# Designing a minibinder for a Flavobacterium response regulator receiver domain-containing protein

Target sequence: MKALTHLLLLEDDAIEIMKFERVIQKLATSFTLSIAHDGAIALEALQQAKDHLPELILLDLNMPNFNGIEFLRSVKKEPAWCHIPCVVLTTSDNRIDLMDCYREGIAGYFLKPLRYDDYVALIQSILAYWNNSHLV

Starting binder sequence: HRRRRRRRRERERERRRRQILAYARDFLRTTNDDEGEPYLRRFLLLLKEQGELDWIKDEIIEIAEDYGVDVDDFKDILFDDDDRRRRRRRR

Co-folded model of the target and the binder:
């Protein structure tokens, strides 16, 4: 049975990255974690990955100078990447962002909980879902 | 326009303050869990690097006291040399 081997996180806030890494360490996962601080770096990482593509992309819409919709379009129109599930983790509760993201084919949209215990539970649920899925 | 811009800036500052204090409460509460003290130290260093520690540190210190965390364990991050000398003199 295949489990997640590579996850890409788009996040620019060092504290949020540290929280995510703390959760991943606590959950004792074995996948490779790649972190991109902006969309251009993320697209470049996808271009150069070849046979090591991430099997799941987690992205925060709330990054400076980041157009999450354009990023999602770039990923979803590329035949080599369009299968990768993109899951949004964001502080935005704007309904326009939500609808626009789903129109672009995201696999999920979640508001980041403020409490650490709720954050752990959310990340654990996301990872459990994709570990049980049929990944490409 | 000026009043609306001022209110937006105030809301953004308050949201960031609440976010940072929520982080602090979680790191302070879990200090003894799974090597939690290194994460608290790393959090404080990140705040300092982002230029946010000076304006929030008094509130973080109050929360630390509520959780029974000794802030002297982090004085190298929370206080510069002048602050530490000044605090000793006030005994």
């Amino acid at each position: 049975m295949k489990a997640l081997t590579h996850l890409l996180l788009l996040e620019d806030d060092a504290i949020e990255i540290m929280k995510f890494e703390r959760v991943i360490q606590k959950l004792a996962t074995s996948f490779t974690l790649s972190i991109a601080h902006d969309g251009a770096i993320a697209l470049e990482a996808l271009q150069q990955a070849k046979d090591h593509l991430p099997e799941l992309i987690l992205l925060d819409l709330n990054m400076p100078n980041f157009n999450g919709i354009e990023f999602l379009r770039s990923v979803k129109k590329e035949p080599a990447w369009c299968h990768i599930p993109c899951v949004v983790l964001t502080t935005s509760d704007n309904r326009i962002d939500l609808m626009d993201c789903y129109r672009e084919g995201i696999a999920g949209y979640f508001l980041k909980p403020l409490r650490y215990d709720d954050y752990v539970a959310l990340i654990q649920s996301i990872l459990a879902y994709w570990n049980n899925s049929h990944l490409v | 326009h000026r009043r609306r811009r001022r209110r937006r800036r105030e809301r953004e500052r308050e949201r960031r303050r609440r976010q940072i204090l929520a982080y602090a409460r979680d790191f302070l509460r879990t200090t003894n869990d799974d090597e939690g003290e290194p994460y608290l130290r790393r959090f404080l260093l990140l705040l300092k690097e982002q230029g946010e520690l000076d304006w929030i540190k008094d509130e973080i210190i109050e929360i630390a006291e509520d959780y029974g965390v000794d802030v002297d364990d982090f004085k190298d991050i929370l206080f510069d040399d002048d602050d530490r000398r000044r605090r000793r003199r006030r005994r």

All structures and binding outcomes here are computed predictions, not measurements.

## Helix 1 at the target surface

What does D26E do? In helix 1, binder D26 rests against target Y116 and hydrogen-bonds to its backbone. The substitution is predicted to boost binding, and this variant becomes the reference, the best design so far, on which further substitutions are made and judged. E26 keeps the hydrogen bond and lies against target R115, so its extra reach probably helps.

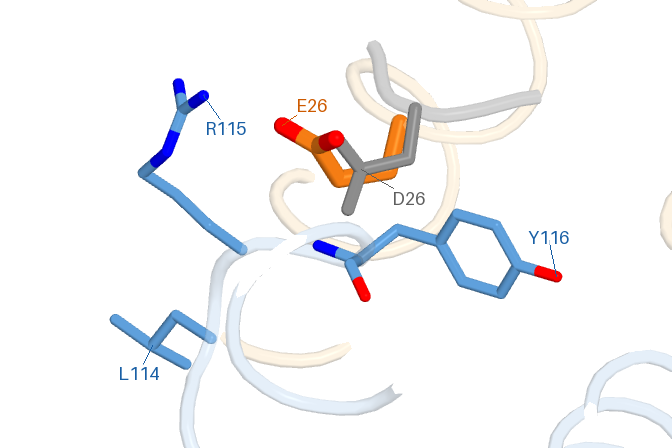
D26E near target L114, R115 and Y116, with the old side chain in gray, the new one in orange and target residues in blue. The close-ups each come from a single predicted structure, whose polar contacts are dashed; the description keeps to bonds found in a majority of the models.

How does Y23F+F27L fare? In helix 1, binder Y23 touches target I15, E16 and K19, with a hydrogen bond to E16, while binder F27 touches target M18. The variant scores above the reference and replaces it. F23 now lies among target M18, K19, R22 and Y116, and L27 meets target R22. Binder Q19 gains hydrogen bonds to target D13 and E16, and binder R18 reaches target L114, although binder E26 loses its backbone hydrogen bond. The helix seems to settle into a better fit, but neither substitution can be credited alone.

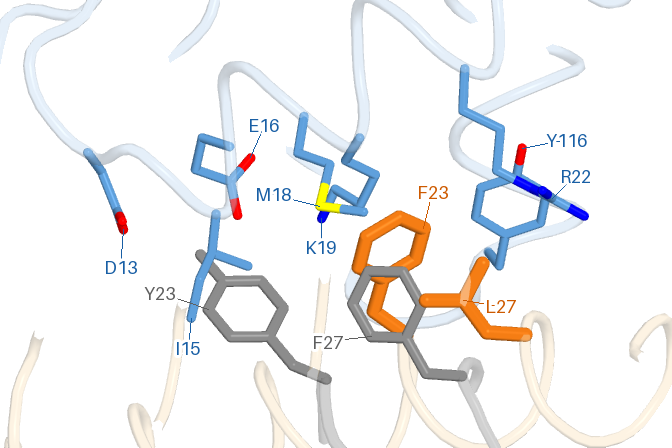
Y23F+F27L with target D13, I15, E16, M18, K19, R22 and Y116.

What happens with E26L+Q50M? Binder E26 now forms a salt bridge with target R22, touches Y116 and sits near the like-charged D117. Binder Q50, in helix 2, only grazes target A14 and I15. The pair is predicted to weaken binding and is dropped. L26 keeps the Y116 contact, M50 meets I15, and binder T30 loses its hydrogen bond to R22. Giving up polar contacts with R22 may outweigh new salt bridges elsewhere, though the substitutions' effects cannot be separated.

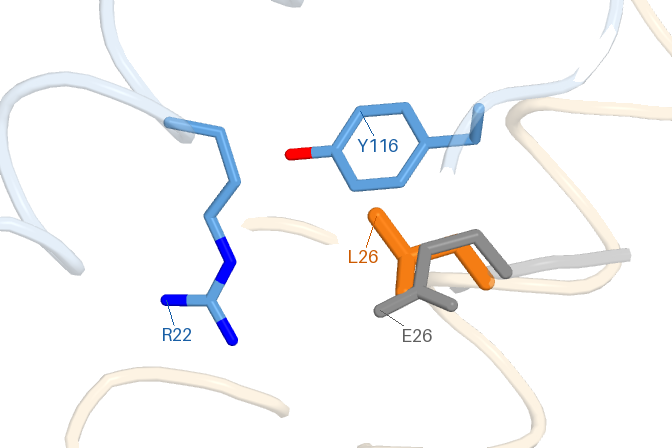
E26L beside target R22 and Y116.

## Helix 2 and the preceding loop

Does R42K change anything? Binder R42, in helix 2, leans on target M18 and forms a salt bridge with target E21. The variant scores about level with the reference, so R42 stays. K42 keeps the M18 contact without the salt bridge, which suggests that this bridge is dispensable.

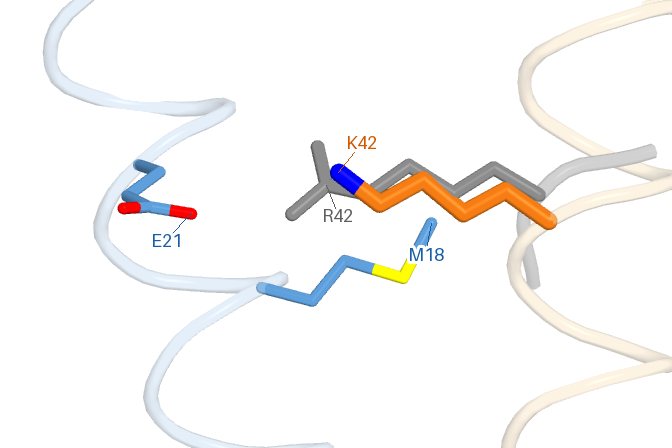
R42K beside target M18 and E21.

What is the effect of D33T? Binder D33 lies in the loop and has no lasting contact with the target. The substitution is expected to enhance affinity and is carried forward. T33 makes no steady contact either, but binder E37 gains a salt bridge with target R22, binder E26 packs against that arginine, and binder Y39 packs against target Q25. The benefit is probably indirect, perhaps through a change in loop shape.

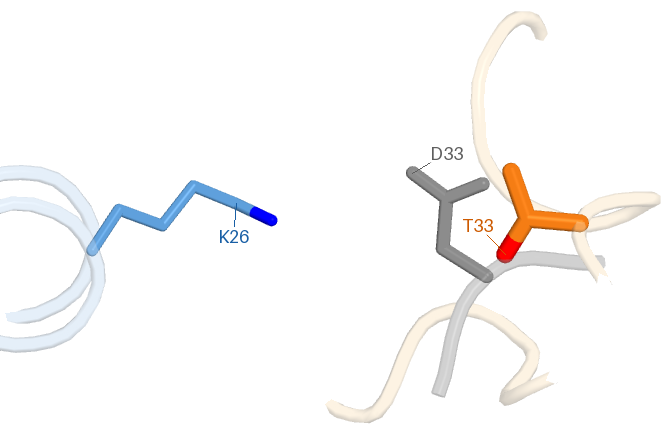
D33T with target K26.

## The rim and beyond

What does the charge reversal E12R do? Binder E12, in helix 1, has no steady target partner. Predicted binding is essentially unchanged, and the reference stands. R12 finds no partner either, so its charge probably matters little.

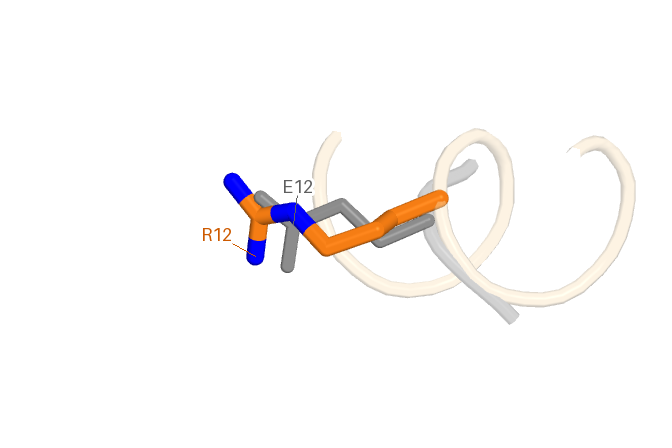
E12R, with no target residue close enough to draw.

How does R2P compare? Binder R2 sits at the start of helix 1, clear of the target. The variant scores much like the reference and is not kept. P2 also makes no contact. Proline disrupts the middle of a helix but is often tolerated in the first turn, which may apply here.

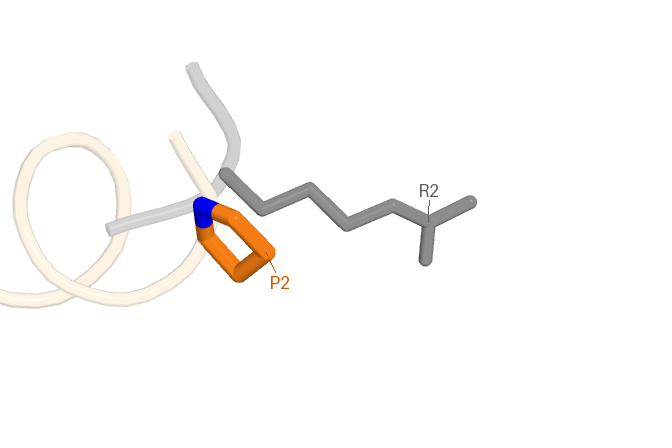
R2P, with no target residue in range.

And R25E? Binder R25, also in helix 1, does not engage the target. Expected affinity stays about the same, and R25 remains. E25 is likewise unpaired, which probably explains the indifference.

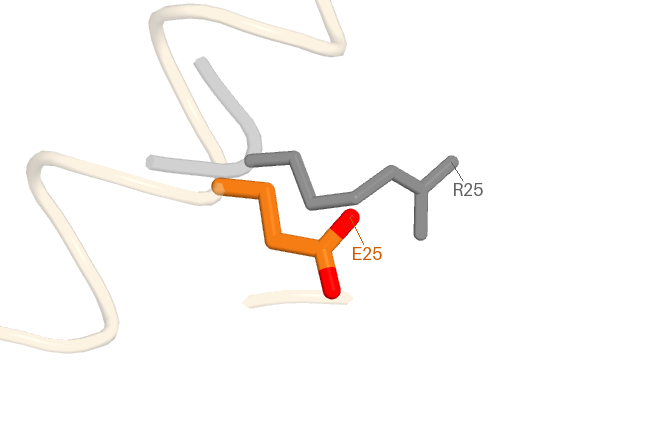
R25E, with no target residue near enough to show.

What follows from D76E? Binder D76 is in helix 4, away from the interface. This variant is predicted to bind worse and is discarded. E76 does not reach the target, yet the salt bridge between binder E37 and target R22 disappears. The contacts do not explain how so distant a substitution would cause this.

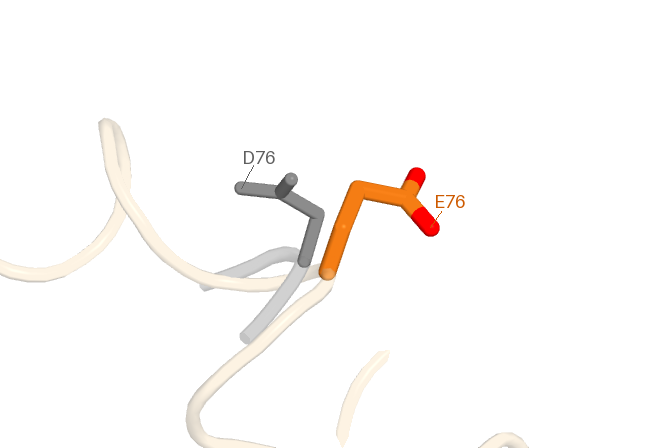
D76E, with no target residue nearby.

## Helices 1 and 2 near target L114 and E21

How does R18Q affect the interface? Binder R18, in helix 1, rests on target L114. Predicted binding holds steady, and the reference is retained. Q18 lets go of L114, and binder R15 loses touch with target T91, so both contacts appear to contribute little.

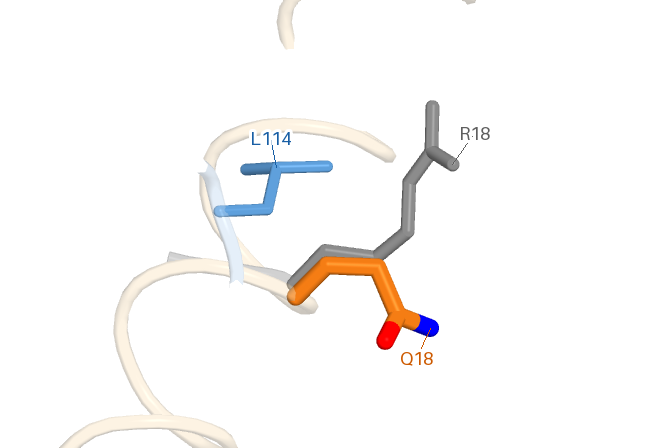
R18Q beside target L114.

What does R25E+R42E do? Binder R25 has no target partner, whereas R42 touches target M18 and pairs with E21. The combination is predicted to diminish binding and is set aside. E42 still touches M18, but binder Y39 no longer does, and target R22 loses its packing with binder E26 and its salt bridge with binder E37. Since R25E alone is neutral, R42E is the likelier cause. Lysine at 42 gives up the E21 bridge at no evident cost, so the trouble is probably repulsion between E42 and E21.

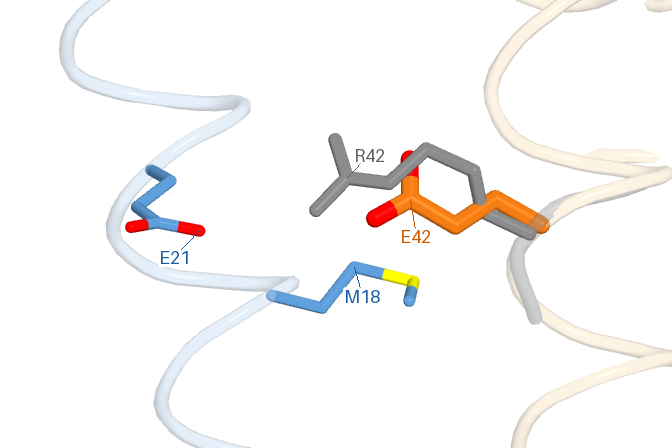
R42E beside target M18 and E21.

What about R25E+D73F? Neither binder R25 nor D73, in helix 4, has a steady target contact. The variant scores on a par with the reference and is not adopted. Neither new side chain engages the target, and binder R15 again leaves target T91. An added aromatic ring presumably offers little without a surface to meet.

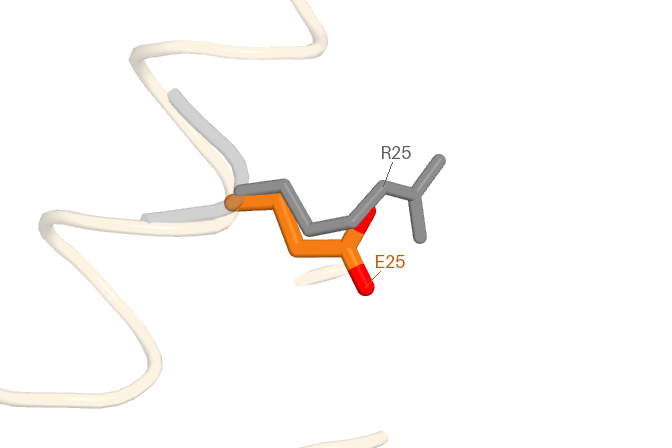
R25E, with no target residue within drawing distance.

## Helix 1 along target R22, L114 and Y116

What happens when E26D restores the starting residue? Binder E26 packs against target R22 and Y116, forms a salt bridge with R22 and lies near D117. The substitution is expected to reduce affinity, so E26 stays. D26 keeps the salt bridge and the Y116 contact but no longer packs against R22, while binder R29 gains a bridge to D117. As in the first variant, glutamate's extra length seems to matter.

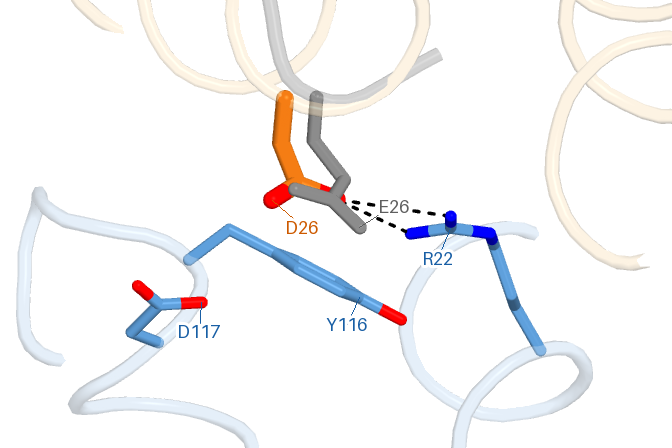
E26D with target R22, Y116 and D117.

Does R18E make a difference? The reference has binder R18 against target L114. Predicted binding is about the same, and the substitution is not kept. E18 still touches L114, while binder R15 parts from target T91. The sign of the charge here appears unimportant.

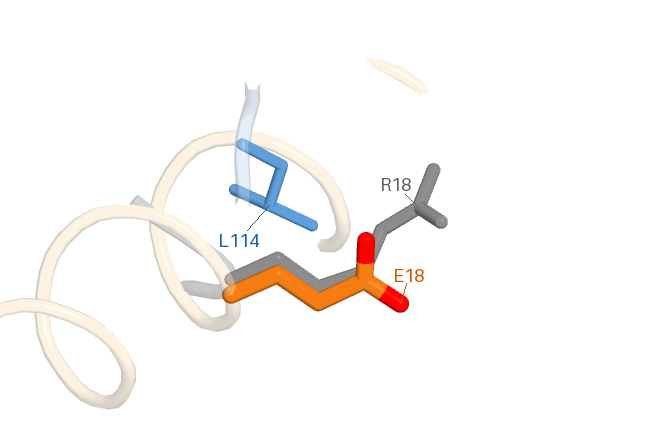
R18E next to target L114.

How does R18M fare, replacing that same arginine beside target L114? It scores below the reference and is dropped. Binder M18 touches L114, and binder R15 loses target T91, just as with glutamate, so the contacts do not account for the difference. This position may simply prefer a polar side chain.

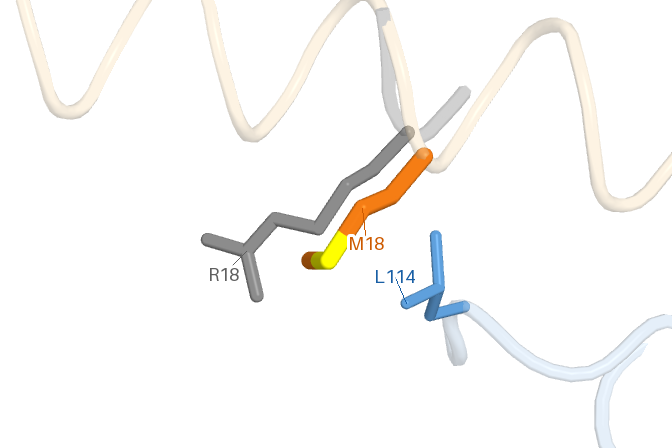
R18M next to target L114.

What does E26V do? Binder E26 lies against target Y116 and holds R22 through both packing and charge. The variant is predicted to bind worse, leaving the reference in place. V26 retains only Y116. Short, uncharged valine probably cannot engage R22, and its branched shape also suits helices poorly.

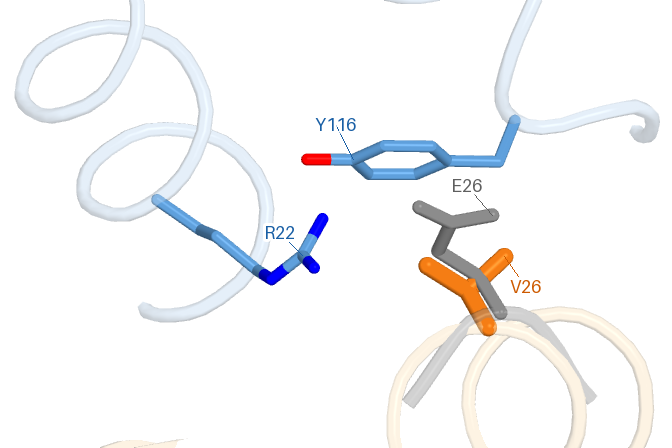
E26V with target R22 and Y116.

What is the effect of F23W? Binder F23 sits among target M18, K19, R22 and Y116. The substitution is predicted to weaken binding greatly and is rejected. W23 trades M18 for target I15, and R22 loses both its packing with binder E26 and its salt bridge with binder E37. The larger ring likely fits this site poorly and disturbs the arrangement around R22.

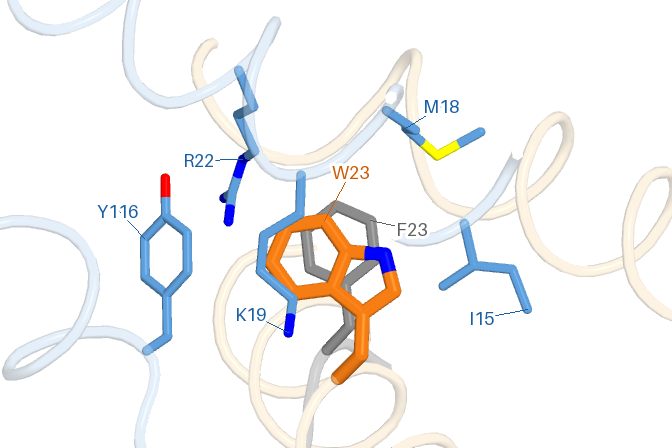
F23W among target I15, M18, K19, R22 and Y116.

## The whole interface

The best design carries Y23F+D26E+F27L+D33T. It scores far above the starting binder, and its interface is predicted with confidence.

Final binder sequence: HRRRRRRRRERERERRRRQILAFARELLRTTNTDEGEPYLRRFLLLLKEQGELDWIKDEIIEIAEDYGVDVDDFKDILFDDDDRRRRRRRR

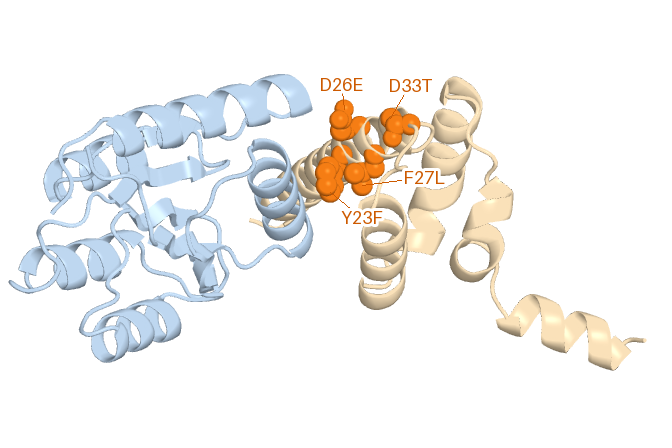
The final complex, with the target in pale blue, the binder in pale orange and side chains that differ from the start as orange spheres.

The predictions favor a binder that covers target A14, I15 and M18 with hydrophobic side chains and surrounds target R22 with both packing and polar partners. Binder I20, F43 and L46 supply much of the hydrophobic cover, although no variant tests them. Phenylalanine at binder position 23 is favored together with leucine at 27. Position 26 does best with glutamate, which offers both reach and negative charge, and it joins binder T30, E37 and Y39 around R22. Threonine at 33 seems to support this arrangement indirectly.

Toward the edges, binder R16 pairs with target D13, and binder Q19 hydrogen-bonds to D13 and E16. The predictions favor a positive side chain at binder position 42, near target E21, and a polar one at 18. They disfavor tryptophan at 23, a shorter or hydrophobic residue at 26, methionine at 18, glutamate at 76 and, probably, a negative charge at 42.